Shaping a minibinder against a YdhG-like protein

The surface covered by our binder was a patch of strands and loops on a YdhG-like domain-containing protein from Roseobacteraceae. It offered a loop tryptophan, several basic side chains and, beside a helix, a proline.

Here is the target: MVKVAPNPPPSVDAALAVHPEAIQTVLHELRALILDVASVTDGIGDVTETLKWGQPSFSVPTGTPLRIGVTKAGAPALFVHCQTTVIADARAVFSGDLRFEGNRAVVFDTDTALPESALRHVIRAALTYRL

And here is the starting binder, 93 residues long: SLVRFLLAIVRMLLYRALSKQAKIINQGEKVDHAQEKAKKEGASGRYQRRLARRKRRLERRLRRVQRRIAFLYRVRFRLEKQLRRALGIDPNQ

In silico complex, binder last:
Amino acid sequence: MVKVAPNPPPSVDAALAVHPEAIQTVLHELRALILDVASVTDGIGDVTETLKWGQPSFSVPTGTPLRIGVTKAGAPALFVHCQTTVIADARAVFSGDLRFEGNRAVVFDTDTALPESALRHVIRAALTYRL
Amino acid sequence: SLVRFLLAIVRMLLYRALSKQAKIINQGEKVDHAQEKAKKEGASGRYQRRLARRKRRLERRLRRVQRRIAFLYRVRFRLEKQLRRALGIDPNQ
Repeated sequence: MVKVAPNPPPSVDAALAVHPEAIQTVLHELRALILDVASVTDGIGDVTETLKWGQPSFSVPTGTPLRIGVTKAGAPALFVHCQTTVIADARAVFSGDLRFEGNRAVVFDTDTALPESALRHVIRAALTYRL
Repeated sequence: SLVRFLLAIVRMLLYRALSKQAKIINQGEKVDHAQEKAKKEGASGRYQRRLARRKRRLERRLRRVQRRIAFLYRVRFRLEKQLRRALGIDPNQ
């Protein structure tokens, strides 16, 4: 269960609103989860929430940016830069819990609850990537 | 039926547009990476301006494809609602 997140910046809110409602729900849940993990992870600094290529982007000084959006198939996804090891490492540990696309994304269904336990580990890995 | 035919076309067009969006985003990430590298390595101002121009072109293309996607989502929604009515299913499902 993800706690209620602060309202997104207006640009982020507009970017999320363009999707079908089922996609919006998952993207808002992903956003809330990213912010919650950041709030309970010590030593990472403040989260900067911006828009990169039409995708909400979450960055901290200690990590690599996280982005949320849709895949080419239209599925909601959490993106991490493919040059990092975040997705590859997550695949090695969580292949039974998470679905992946290449070395750059975790992909979700619209009718299934987010696999929060595994997902929190991925988010923390990204937020602490440079530590 | 006509509705099912039109829905198949819209779904195909949406798939193509989402694919184009993904390609533009990937190209944009490469430009962002090139900009970071150019700043770190002290590349020429001319080169950095060239990267900025490419970024602006990709941003314009992205906006165009996103408007098309938004339109196709609306058309798909209306057609799906029409199909549910024709089948006697709750049109808001």

Every structure and binding outcome here is a computational prediction, not a measured result.

At the start, target W53 lay against I25, G28 and D32 of the binder's first helix and K55, L58, E59 and L62 of its second. Binder E29 formed salt bridges with target R67 and R104, and binder N26 hydrogen-bonded to R104. Elsewhere, binder L18 met target K72, and binder Y73 met target P20. Each candidate added binder mutations to the best design so far, which I'll call the baseline.

1. We begin with I to L at position 25, K to G at position 55 and L to K at position 62. All the old residues touched target W53, and I25 also reached target Q55. When modeled, this combination appeared to impair binding severely, so the baseline stayed. No reliable placement on the target emerged. Glycine can loosen a helix, and lysine put charge in a greasy spot, but either explanation is a guess.

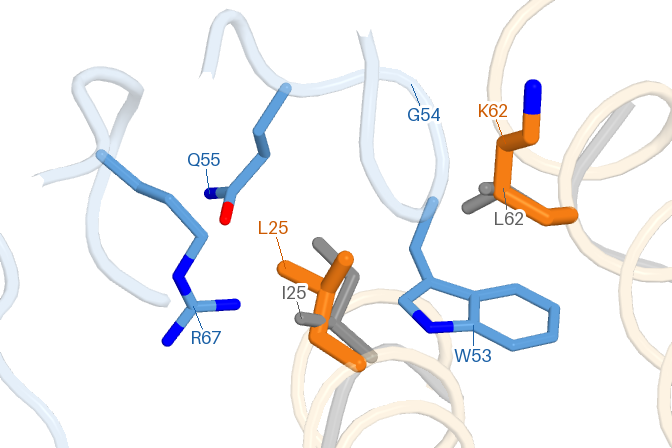
I to L at position 25 and L to K at position 62 near target W53, Q55 and R67, with old side chains gray, new ones orange and target residues blue. Throughout, dashed lines are the polar contacts of just the one model drawn; the discussion ignores those that don't recur across predictions.

2. Next came A to Q at position 22, D to N at position 32 and L to F at position 62. The alanine grazed target K72, the aspartate hydrogen-bonded to target W53, and the leucine leaned on that ring. These mutations reduced predicted affinity and were dropped. Binder F62 lay against target W53 and G54, but N32 lost the hydrogen bond, and binder N26 and E29 lost their polar links to target R104. Those losses probably outweighed the added packing.

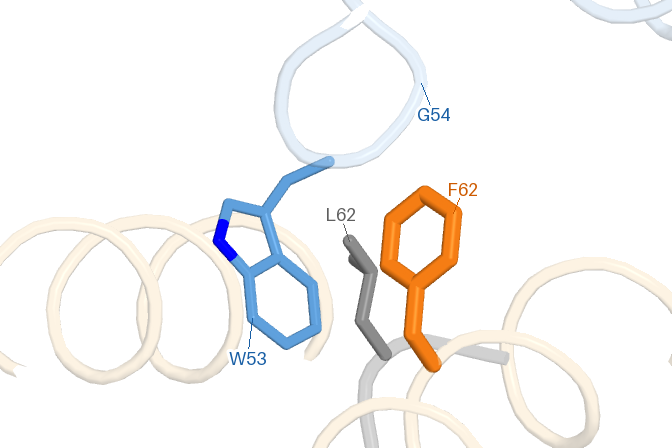
L to F at position 62, with target W53 and G54.

3. Now take H to W at position 33, Q to S at position 66 and R to E at position 76, where the old residues only brushed target Q83, G54 and P20, respectively. Predicted binding improved, and all three mutations entered the baseline. Binder W33 rested on target H81, while S66 and E76 made no lasting contact. The broader ring may have helped, though the three changes were not separated.

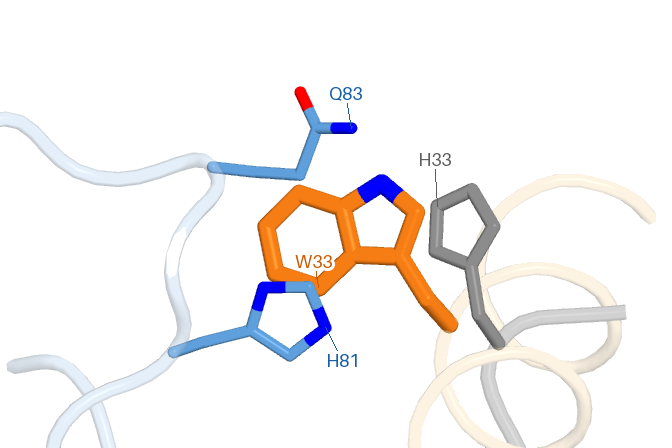
H to W at position 33, with target H81 and Q83.

4. This candidate carried N to H at position 26, L to E at position 62 and Y to H at position 73. The asparagine skimmed target R104, the leucine touched target W53, and the tyrosine covered target H19 and P20. In the model, binding appeared badly impaired, and the candidate was discarded. Binder E62 still met W53, H73 kept only P20, and H26 grazed target C82 and R104. A carboxylate against the tryptophan was plausibly costly, as was binder K55 now sitting near the like-charged target K52.

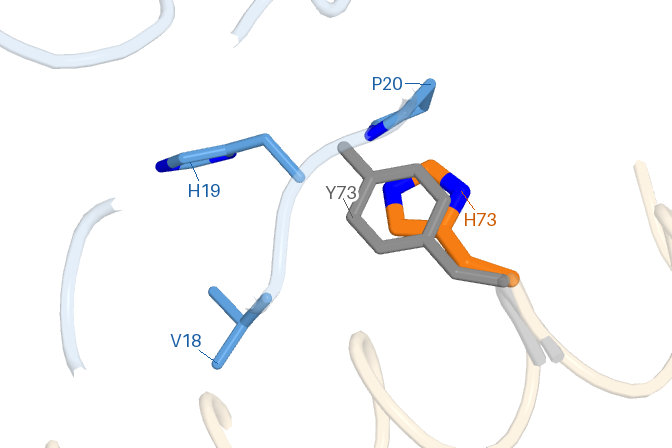
Y to H at position 73, with target V18, H19 and P20.

5. Then came N to D at position 26, E to Q at position 59 and S to Q at position 66. The asparagine lightly touched target R104, the glutamate lay on target W53, and the serine had no regular partner. The mutations were about neutral for predicted affinity and were not kept. Binder D26 gained a salt bridge to R104, Q59 stayed on W53, and Q66 brushed that loop. Perhaps the new ion pair only repaid the cost of shedding water.

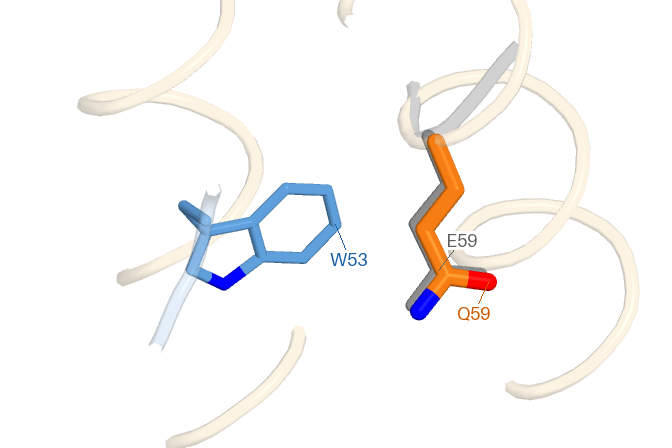
E to Q at position 59, with target W53.

6. Consider S to Q at position 66 with I to L at position 89, a loop site. Neither old residue engaged the target consistently. Computed binding held, and the baseline stood. Binder Q66 just reached target W53 and G54, and L89 remained uninvolved. Since restoring glutamine had no evident cost, the serine probably contributed little to the earlier gain.

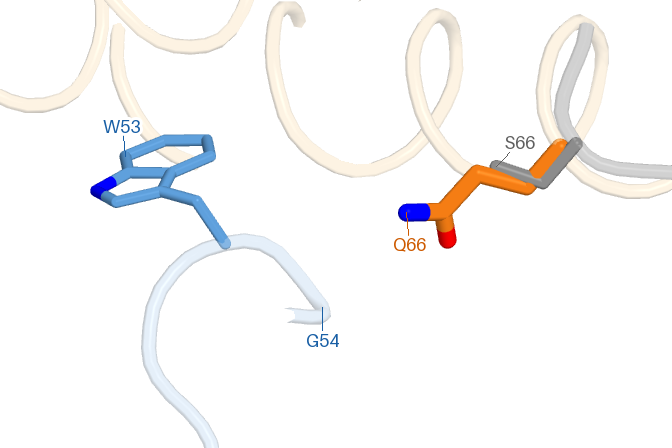
S to Q at position 66, with target W53 and G54.

7. Here the mutations were R to I at position 16, E to K at position 59 and A to E at position 86. Only the glutamate had a consistent partner, target W53. Modeling them appeared to leave binding unaffected, and they were not retained. Binder K59 still lay on W53, and the others stayed out of the interface. Tolerance of a charge reversal suggested that this contact used the side chain's hydrocarbon stem.

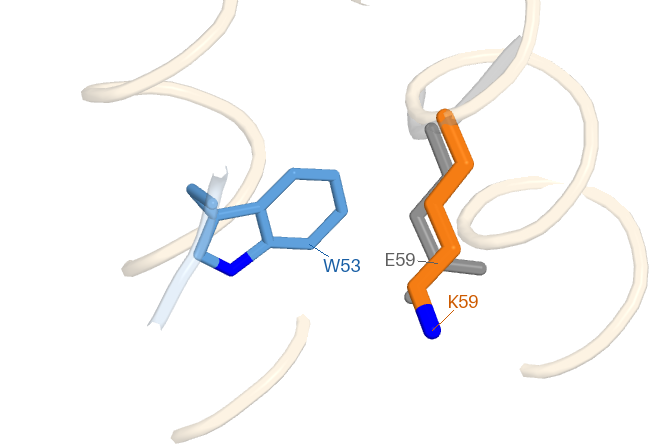
E to K at position 59, with target W53.

8. On the first helix we had I to H at position 25, E to Y at position 29 and D to Y at position 32. In order, the old residues supplied packing against target W53 and Q55, a salt bridge to target R67 and a hydrogen bond to W53. The mutations sharply reduced predicted affinity and were rejected. The model found no dependable arrangement of the complex, possibly because three new rings crowded one helix face.

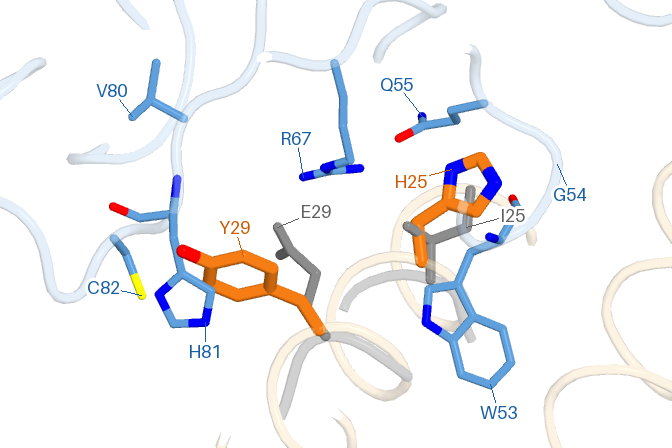
I to H at position 25 and E to Y at position 29, overlaid on the baseline pose near target W53, Q55, R67 and H81.

9. Another candidate combined I to D at position 25, D to V at position 32 and K to D at position 40. The isoleucine sat against target W53 and Q55, the aspartate bonded to W53, and the lysine had no stable contact. Predicted binding worsened greatly, so the baseline remained. The binder's position was again uncertain. Chemically, a nonpolar contact had become charged and a hydrogen-bond acceptor had gone, and either could have mattered.

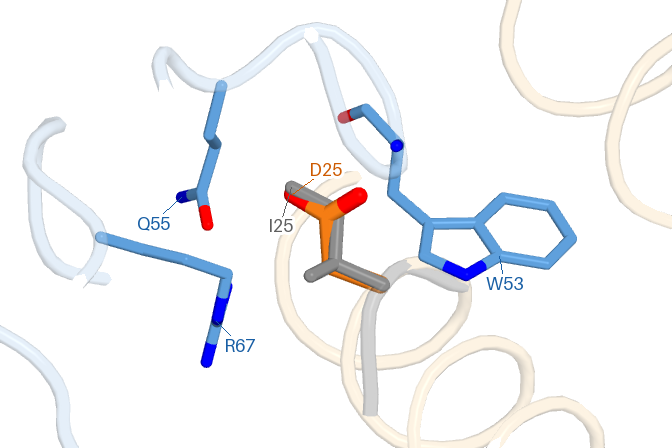
I to D at position 25, overlaid on the baseline pose near target W53, Q55 and R67.

10. Now look at A to L at position 22 and D to H at position 32. The alanine skimmed target K72, while the aspartate both touched and hydrogen-bonded to target W53. As modeled, the pair appeared to impair binding heavily and was set aside. Binder L22 gained contact with target T71 and K72, but H32 let go of W53. That made the missing aspartate the likelier cause, consistent with its earlier replacements.

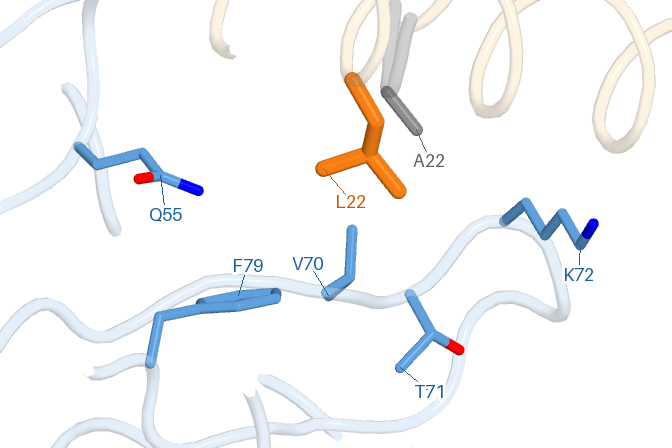
A to L at position 22, with target T71, K72 and F79.

11. We turn to E to R at position 36 and L to H at position 58. The glutamate had no fixed target partner, and the leucine rested on target W53. These mutations greatly reduced computed affinity and were dropped. Binder H58 still touched W53 and R36 stayed uninvolved, so the contacts did not explain the result. Polar histidine may simply have covered the ring less well than leucine.

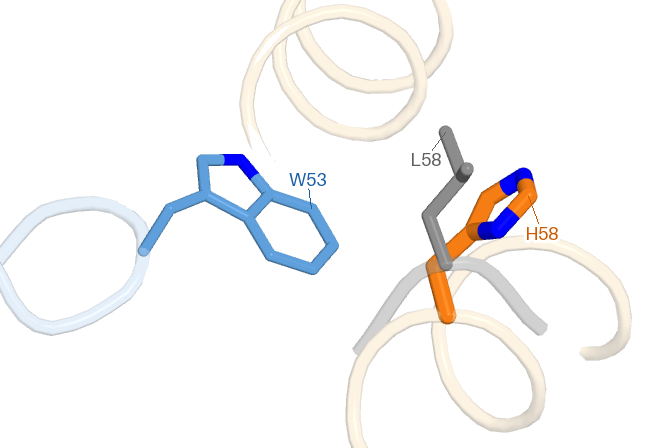
L to H at position 58, with target W53.

12. Next were L to D at position 18, G to Y at position 28 and Y to V at position 73. The leucine met target K72, the glycine's backbone hydrogen-bonded to target W53, and the tyrosine lay over target H19 and P20. Modeled binding worsened drastically, and the baseline was kept. With no trustworthy pose, I can only suggest that a large ring at position 28 blocked the close approach of W53; the other mutations may also have cost packing.

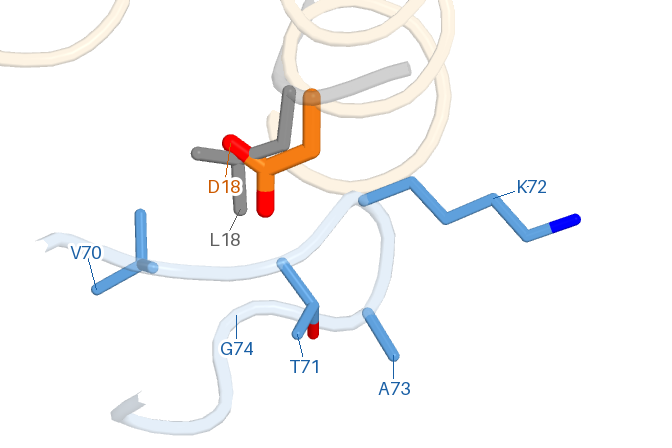
L to D at position 18, overlaid on the baseline pose near target T71, K72 and G74.

13. This candidate paired N to L at position 26 with K to T at position 55. The asparagine grazed target R104, and the lysine lay along target W53. In the model, binding appeared essentially unaffected, and neither mutation went forward. Binder L26 settled against R104 and T55 kept touching W53, which suggested some freedom at both sites.

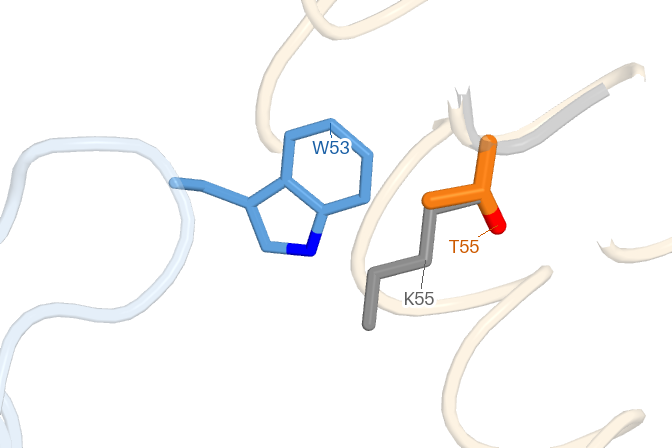
K to T at position 55, with target W53.

14. Then we had W to H at position 33 and K to Y at position 55, where the old residues contacted target H81 and W53, respectively. The mutations were roughly neutral for predicted affinity, leaving the baseline in place. Binder H33 lost its contact, and Y55 lay on W53 while binder E59 came off it. Either the tyrosine compensated, or binder W33 mattered less than its contact implied.

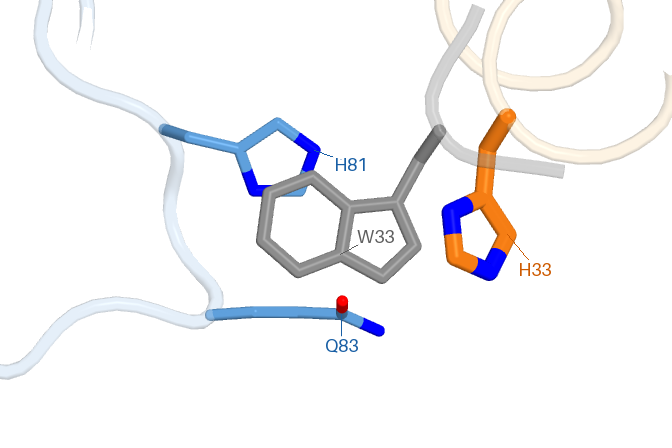
W to H at position 33, with target H81 and Q83.

15. Take E to Q at position 59 with S to Q at position 66. The glutamate leaned on target W53, and the serine lacked a lasting contact. Predicted binding held, and so did the baseline. Binder Q59 remained on W53, and Q66 skimmed target W53 and G54. Once more, the charge at position 59 seemed dispensable.

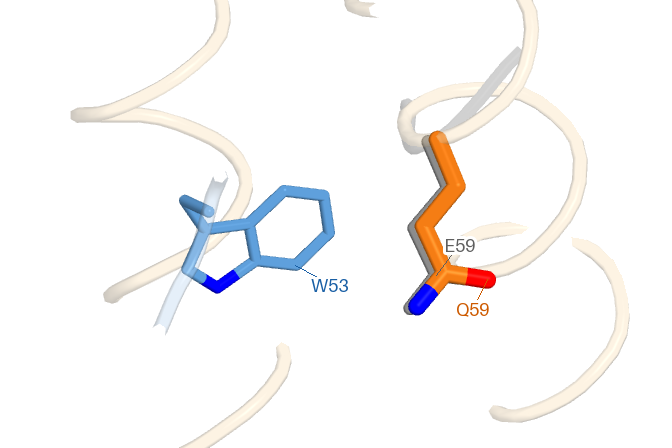
E to Q at position 59, beside target W53.

16. Now consider A to Y at position 22 and E to L at position 29. The alanine just reached target K72, and the glutamate formed a salt bridge with target R67. When modeled, the pair appeared to enhance binding, and it joined the baseline. Binder Y22 nestled against target T71, K72 and F79 and hydrogen-bonded to target E101. Binder L29 lay against target W53 and R67, with a backbone hydrogen bond to target H81. Meanwhile, binder N26 closed in on target R104, and binder L18 left K72. Broader packing probably outweighed the lost salt bridge, though neither mutation was tested alone.

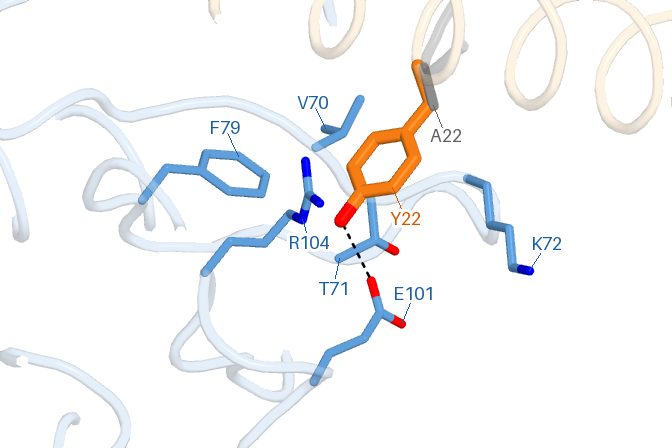
A to Y at position 22, with target T71, K72, F79 and E101.

That candidate was the best overall. Carrying Y22, L29, W33, S66 and E76, it was predicted to bind far better than the start, with a confidently modeled interface.

Here is its sequence: SLVRFLLAIVRMLLYRALSKQYKIINQGLKVDWAQEKAKKEGASGRYQRRLARRKRRLERRLRRVSRRIAFLYRVEFRLEKQLRRALGIDPNQ

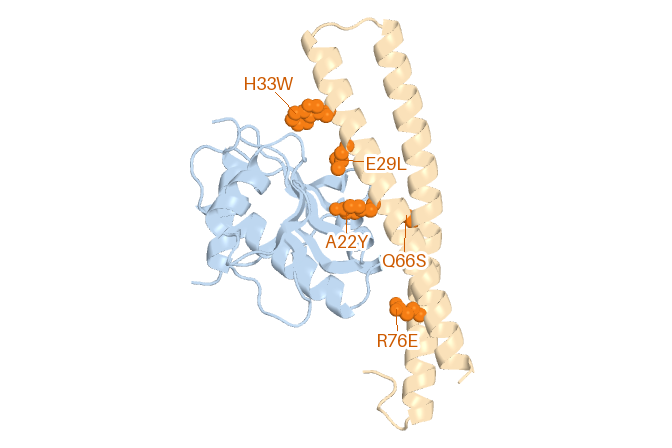
The final complex, with the target pale blue, the binder pale orange and side chains that differ from the start as orange spheres.

So what did this target want? Above all, the predictions favored a snug enclosure for target W53. On the binder, that meant aliphatic I25, L58 and L62, a tiny G28 and a hydrogen-bonding D32. Every candidate that altered one of these fared worse, although always with other mutations present.

They also favored, as a pair, a tyrosine at binder position 22 reaching target F79 and E101, and a leucine at position 29 against target W53 and R67. Binder W33 met target H81 and Q83, with uncertain benefit, and binder Y73 covered target V18 and P20 and was replaced only in losing candidates. Binder positions 26, 55, 59 and 66 each accepted more than one kind of side chain.

On these predictions, you should avoid putting charged or polar groups in the nonpolar lining around target W53, adding bulk at binder position 28, or giving up the aspartate at position 32. Nor should you assume that the target's arginines demand acidic partners: a candidate that added a salt bridge gained nothing, while the best one gave up a salt bridge and packed more broadly.